A tyrosine of the target, the IDEAL domain-containing protein from Pontibacillus, lay where two kinds of surface met: a strand with backbone open to hydrogen bonding, and a helical stretch rich in hydrophobic side chains.

Target sequence: MLSVRMLKPFYVKHETTCIRIMLAYQYFSIHFGDDLYQFIPIEGREIVVNRKTKRITNIEDILVFQKGKHMMQISMQELMDLPDFLTHVNSIASRYLDPKSLRKMDQIIYYLERENALRLIDNALDERDKPTFLTLSSYFNQHFH

Starting minibinder, 63 residues: QFGFTEDEIIALLRAAKKLLKKMNDDDDDDDDDDDEVRDIIAQVLYKYFGLPDDDIIEILPRV

Backbone model:
């Protein structure tokens, strides 16, 4: 009698063909009978989902769960036999295929590049490096606001 | 690129996190926004800063 108590991503990596749902102790726990086991990342620590098929691809990975001194190894294939596990994974996967997340990431990259350019301009001023200052200031004015 | 210290990365990403939360306040779909913010920050650490997983795991809670 195995069921998922909690499954949330620690974070999600976006790759061209897949997403990788990274797992952490704080966000993944299961019930085995009346006992609560917590995920520990000593073996597998991710769920890999193909973007097109929406299927889990790392089916042979072993995940380890712990209650006190007791450890339980469960394969990804065994977890995939649980309907509640698949429901959690599908919910997570559907969130991270949303194009809104990609636009938000692009806005953050723009912010970071702007801040880095300002930092480099300040460094050029501090070093009295006039050629670098002029080059970076011209670049900044062309590419930001 | 020119190398940021870990503290500089954290400070920049804390500022970016505030921006993300402001963008999410304008969204009608009030999903688990803190989870989305964490995931975007982690993606930036991975793709923009090029950090390995063990470094992301250590840094991300500090952001």
């Amino acid at each position: 009698m195995l069921s998922v108590r909690m499954l949330k991503p620690f974070y999600v990596k976006h790759e061209t063909t897949c997403i990788r749902i990274m797992l952490a102790y704080q966000y993944f726990s299961i019930h085995f009978g009346d006992d609560l086991y917590q995920f520990i990342p000593i073996e597998g620590r991710e769920i890999v989902v193909n973007r097109k098929t929406k299927r889990i691809t790392n089916i042979e990975d072993i995940l380890v769960f712990q209650k006190g001194k007791h450890m339980m190894q469960i394969s990804m294939q065994e977890l995939m036999d649980l309907p509640d596990f698949l429901t959690h994974v599908n919910s997570i996967a559907s969130r991270y295929l949303d194009p809104k997340s990609l636009r938000k990431m692009d806005q953050i990259i723009y912010y970071l590049e702007r801040e880095n350019a300002l930092r480099l301009i300040d460094n050029a001023l501090d070093e009295r490096d006039k050629p670098t200052f002029l080059t970076l200031s011209s670049y900044f004015n062309q590419h930001f606001h | 690129q020119f190398g940021f210290t870990e503290d500089e990365i954290i400070a920049l990403l804390r500022a970016a996190k505030k921006l993300l939360k402001k963008m999410n306040d304008d969204d009608d779909d009030d999903d688990d926004d803190d989870d989305e913010v964490r995931d975007i920050i982690a993606q930036v650490l991975y793709k923009y800063f090029g950090l390995p997983d063990d470094d992301i795991i250590e840094i991300l809670p500090r952001v």

That tyrosine, Y96, met the binder's second helix, while the first helix rested on target I108 and Y111 and the third on target F10 and Y11. All structures here were modelled, so every effect on binding is a prediction rather than a measurement. Each design was made from the best one so far, the incumbent, and edits always refer to the binder.

D53V/I56V, in the third helix, was predicted to weaken binding. Binder D53 had formed a salt bridge with target K13, and I56 had rested against target Y11. Valine cannot pair with a charge and is shorter than isoleucine, but the model found no reliable pose to show which difference mattered.

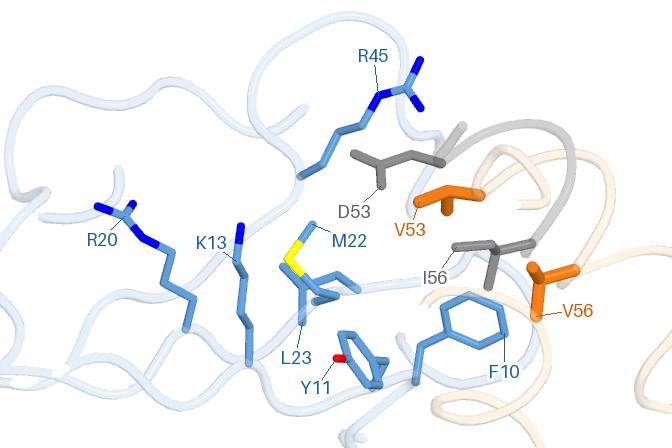
D53V/I56V is shown with old side chains in gray, new ones in orange and target residues, including Y11 and K13, in blue. Only one of the repeated predictions is pictured each time, with dashes for its possible hydrogen bonds; the text counts only contacts that most of the models share.

R38K/Q43M/Y48R/P61I was inferior by the score. In the incumbent, R38 hydrogen-bonded to the backbone of target P9 and F10, Q43 touched target H14 and M105, Y48 covered target I109, L112 and E113, and P61 met target F10. The edited binder's placement was uncertain, leaving the cause unresolved.

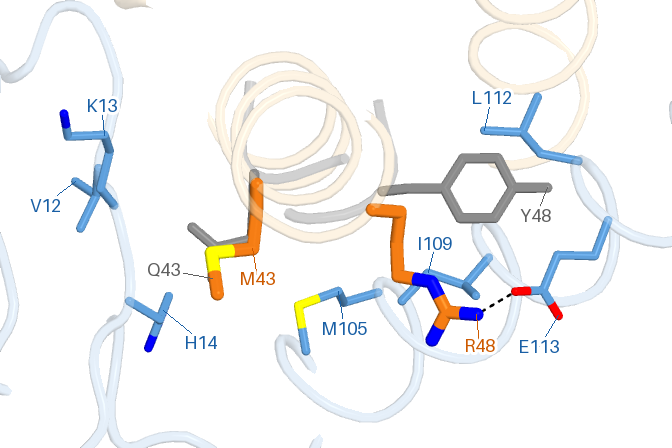
Q43M and Y48R are shown with target H14, M105, I109, L112 and E113.

L13Y/M23R, in the first helix, made binding less likely, by the model. Binder L13 had only grazed target L112, while M23 lay against target K104 and Q107. Arginine beside that lysine might have been repelled, though no dependable pose supported this reading.

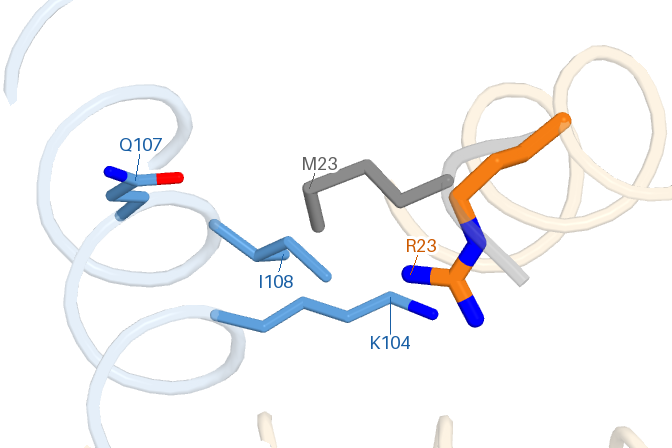
M23R appears beside target K104, Q107 and I108.

F2V/D39Y/K47M/F49V left predicted binding about the same, and the incumbent stayed. In the second helix, Y39 packed against target Y11, V12 and Y96 but lacked the aspartate's hydrogen bonds, and M47 reached target M105. Neither valine held a contact, whereas F2 had touched target L120. Gains and losses may have cancelled.

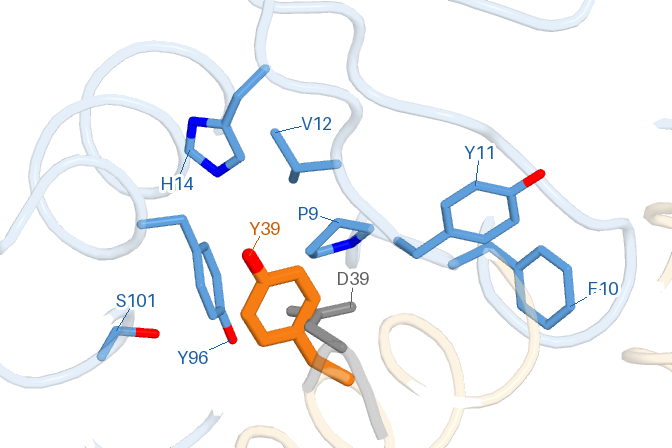
D39Y is drawn among target Y11, V12 and Y96.

L20A/D32L/I40L/Y48R was predicted to bind worse. Binder L20, I40 and Y48 had all leaned on the target helix spanning K104 to E113, while loop residue D32 only brushed target R95. Disturbed helix packing was a plausible cause, but the new complex could not be modelled with confidence.

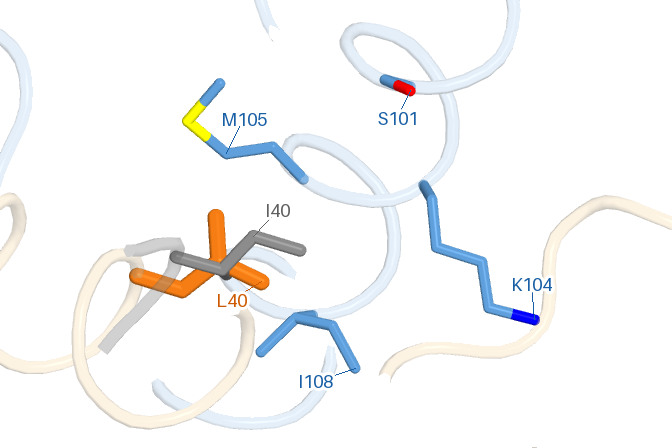
I40L is shown against target K104, M105 and I108.

With D27F/R38E, the design was inferior by the score. The edits removed a loop aspartate that paired with target K100 and K104, and the arginine that bonded to the target backbone at P9 and F10. Glutamate cannot donate hydrogen bonds to carbonyls as arginine does, a possible explanation that remained unchecked without a trustworthy pose.

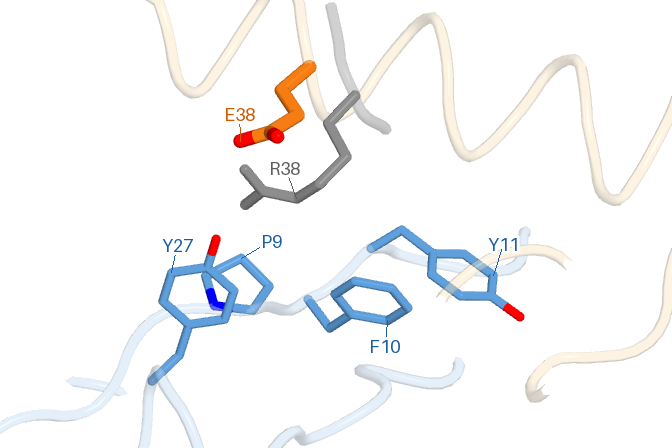
R38E appears with target P9, F10, Y11 and Y27.

G3P/D39S was predicted to bind far better and became the incumbent. Binder S39 kept the aspartate's hydrogen bonds to target Y96 and the V12 backbone, and also packed against Y11 and V12. Nearby, binder D35 and E36 gained hydrogen bonds to Y96, although D35 lost its salt bridge to target K8. A small, neutral side chain may have let the helix settle closer. However, P3 also gained a backbone hydrogen bond to target R119, so neither edit could take sole credit.

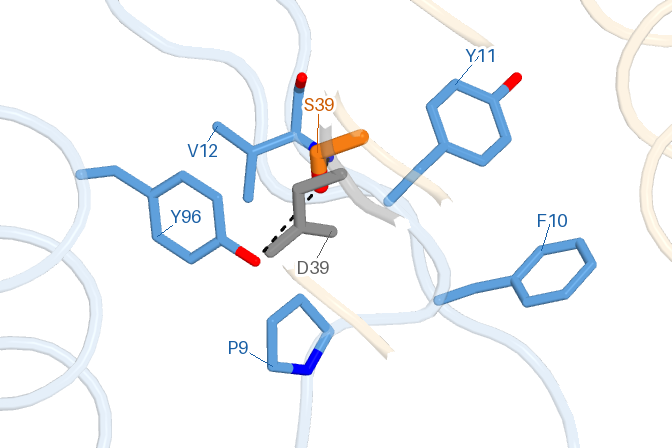
D39S is shown with target Y11, V12 and Y96.

L19M/P61E was about level with the incumbent by the score and was not kept. Binder M19 covered target I108 and Y111 as leucine had, suggesting that either hydrophobic side chain fitted. E61 picked up target F10, while contacts elsewhere were both gained and lost.

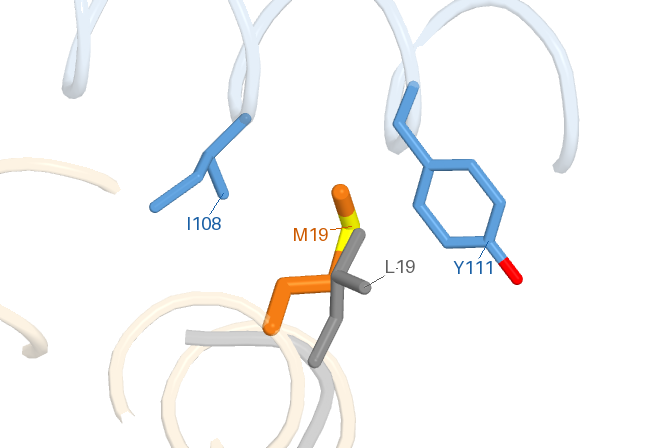
L19M is drawn beside target I108 and Y111.

D32E/A42S/Y46L/D54W was predicted to destabilize the complex. Binder E32 formed a salt bridge with target R95, and S42 still touched target Y11. But L46 lost the tyrosine's contacts with target K13 and E15, and W54 lost the salt bridge to target R45. Those losses probably outweighed the new charge pair.

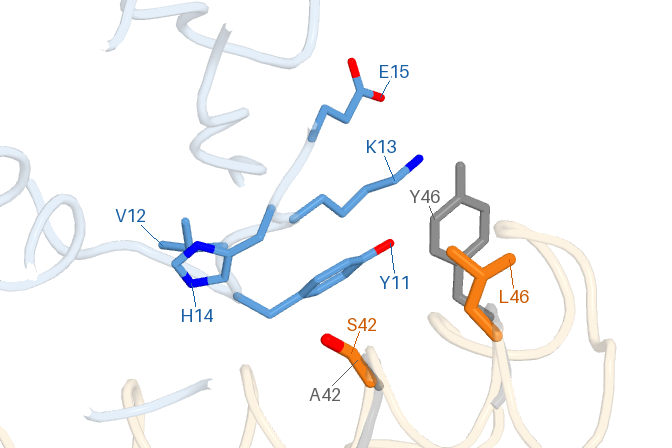
Y46L and A42S appear with target Y11, K13 and E15.

L12Q/Q43E was predicted to strengthen binding and was carried forward. Binder E43 kept the hydrogen bond to the target's H14 backbone and the packing on M105, and now lay against K13, whose positive charge may have suited it. In the first helix, Q12 largely withdrew from target L112, which binder Y48 now covered. The two edits' contributions were not separated.

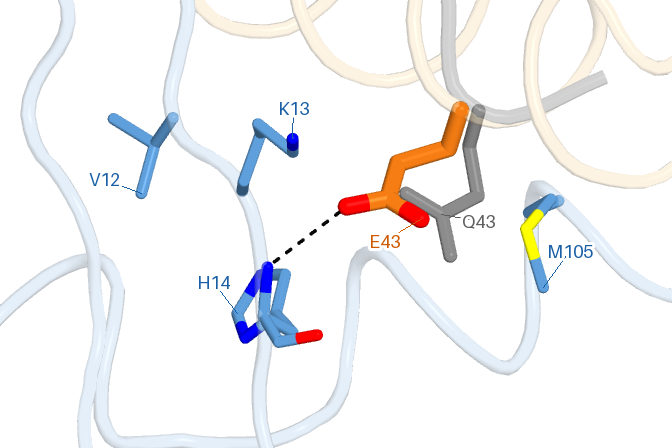
Q43E is shown beside target K13, H14 and M105.

By the model, D29N/I40V/E43I/D54Q was far less likely to bind. Binder I43 retained target M105 but lost K13 and the H14 backbone bond, and the shorter V40 no longer reached target S101. D29 and D54 had made only marginal contact, so suspicion fell on the second-helix edits.

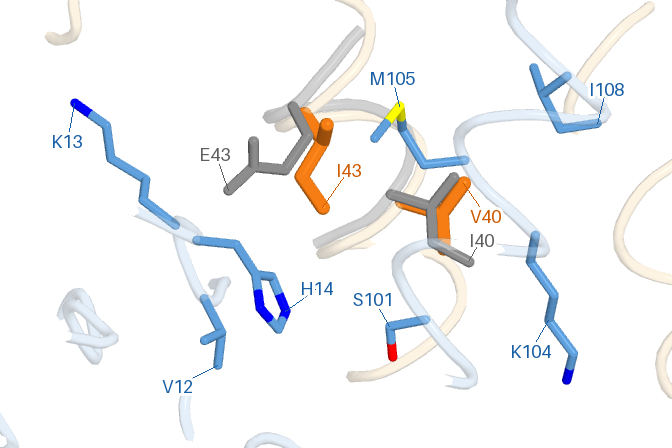
E43I and I40V are drawn with target K13, H14, S101 and M105.

I10K/M23L/E36L/Y48N made little difference to predicted binding and was set aside. The pose shifted, and binder L36 traded salt bridges with target R95 and K104 for packing on Y96 and M105. Binder L23 added target I108, N48 gave up target I109 and L112 but hydrogen-bonded to E113, and position 10 remained out of contact. These exchanges apparently balanced.

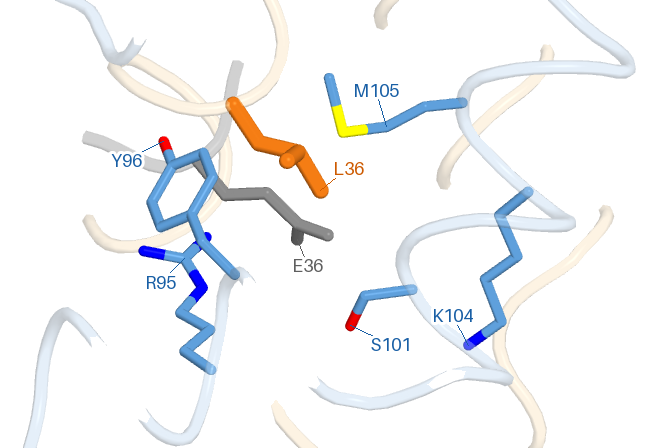
E36L appears among target R95, Y96, K104 and M105.

Weaker binding was predicted for D33Q/D35Y/E36D/R38W. Binder positions 33 and 35 lost their salt bridges to target R95, and the shorter D36 kept R95 but lost K104. Hydrogen bonds from positions 35 and 36 to target Y96 vanished, and W38 held target F10 but not P9 or Y27. Aromatic bulk seemed a poor substitute for this polar network.

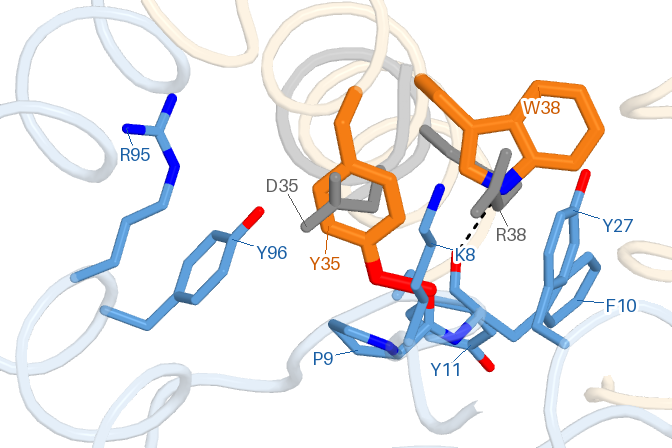
D35Y and R38W are shown with target P9, F10, Y27, R95 and Y96.

D35T/Y48Q was far inferior by the score. Binder T35 bonded to the target's P9 backbone but surrendered the R95 salt bridge and the Y96 hydrogen bonds. Q48 touched only target E113, leaving I109 and L112 without gaining a polar partner in this pose. Either loss could have contributed.

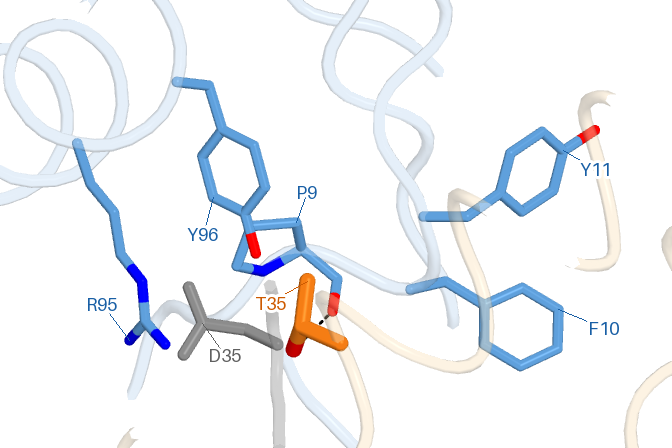
D35T is drawn near target P9, R95 and Y96.

M23L/Y48Q was predicted to bind far worse. Binder L23 scarcely reached target Q107, where methionine had packed on both K104 and Q107. Q48 again touched only target E113, and binder E43 lost its bond to the target's H14 backbone. Packing appeared to have been given up with little in return.

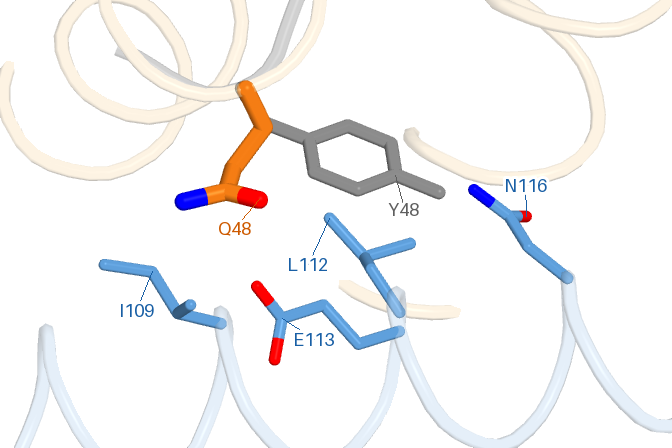
Y48Q is shown with target I109, L112, E113 and N116.

E43I/I56M was predicted to destabilize the complex greatly. Binder M56 kept target Y11 and added F10, whereas I43 again lost target K13 and the H14 backbone bond. Both designs carrying E43I fell sharply, suggesting that a branched, nonpolar residue was ill suited beside this strand, although the edit was never tested alone.

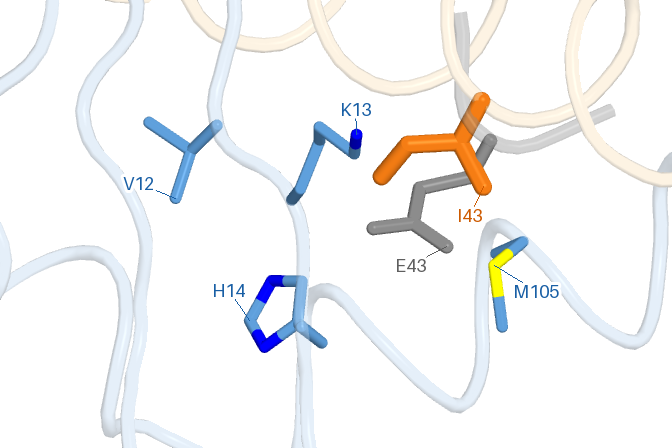
E43I appears beside target K13, H14 and M105.

L20A/D54N lowered the modelled likelihood of binding. Binder L20 had rested on target K104, while alanine merely grazed I108. Position 54 was barely in contact with target R45 before or after, so lost bulk in the first helix was the likelier cause.

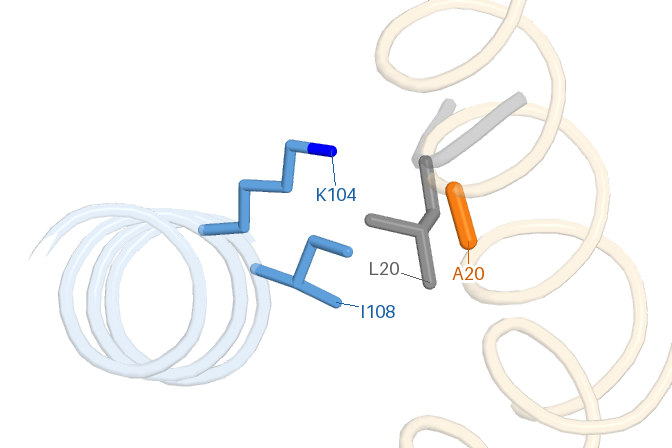
L20A is drawn with target K104 and I108.

E8D/A11R/D32L/Y48Q was superior by the score and became the incumbent. The pose shifted, and binder Q48 exchanged the tyrosine's packing on target I109 and L112 for hydrogen bonds to N116, Y139 and the E113 backbone. Binder F2 gained target L136 and Y139, and F4 gained L120, while binder L19 and L20 left their old partners. Neither D8 nor R11 held a target contact, and L32 only brushed target K104 and I108, so the contacts did not explain the shift itself. Given the earlier Y48Q designs, glutamine's value probably depended on a pose that supplied polar partners.

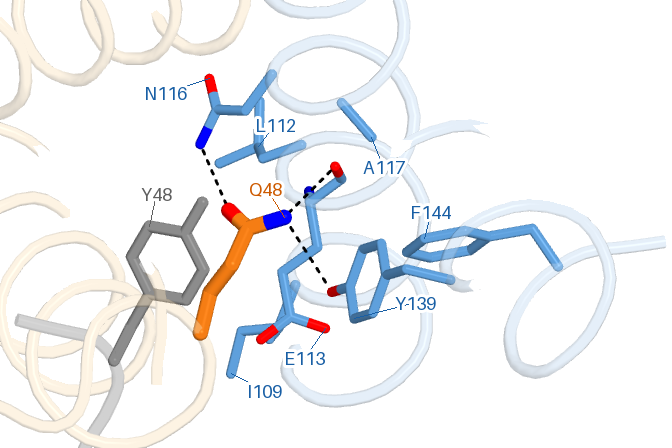
Y48Q is shown among target E113, N116, Y139 and F144.

That design was the best overall, carrying G3P/E8D/A11R/L12Q/D32L/D39S/Q43E/Y48Q. It was predicted to bind far better than the start, with a confidently modelled interface.

Final sequence: QFPFTEDDIIRQLRAAKKLLKKMNDDDDDDDLDDDEVRSIIAEVLYKQFGLPDDDIIEILPRV

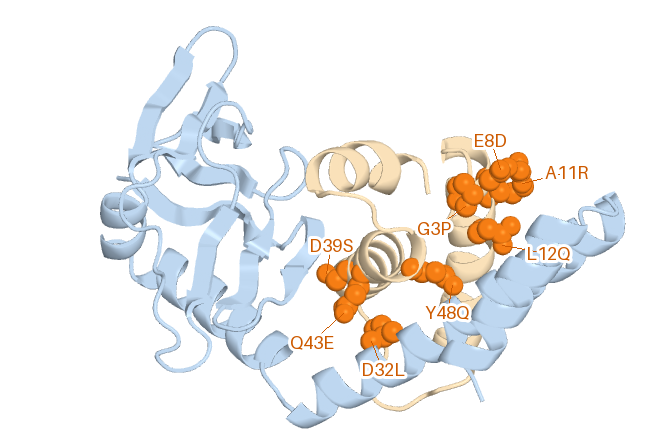
The final complex is shown with the target in pale blue, the binder in pale orange and side chains that differ from the start as orange spheres.

The predictions favored a binder whose second helix carried the interface with largely polar side chains. That meant acidic residues at 35 and 36, backed by loop residue D33, facing target R95 and Y96; arginine at 38 for the target's P9 and F10 backbone; and a small serine at 39 for the V12 backbone. Glutamate was favored at 43, though in the final pose it packed on target I109 instead of the strand. Position 48 suited either tyrosine over hydrophobic residues or glutamine within reach of target N116 and Y139.

Around this core, the predictions favored hydrophobic binder residues: F2 and F4 on target L120, L136 and Y139, L20 and I40 around target I108, and I56, I57 and L60 over target F10 and Y11. Binder Y46 and D53 met target K13, and D54 paired with target R45. The model disfavored designs with isoleucine at 43, alanine at 20, a replacement for R38, or uncharged residues at 35, 53 or 54. Since every edit came with others, these preferences remained inferences from combinations.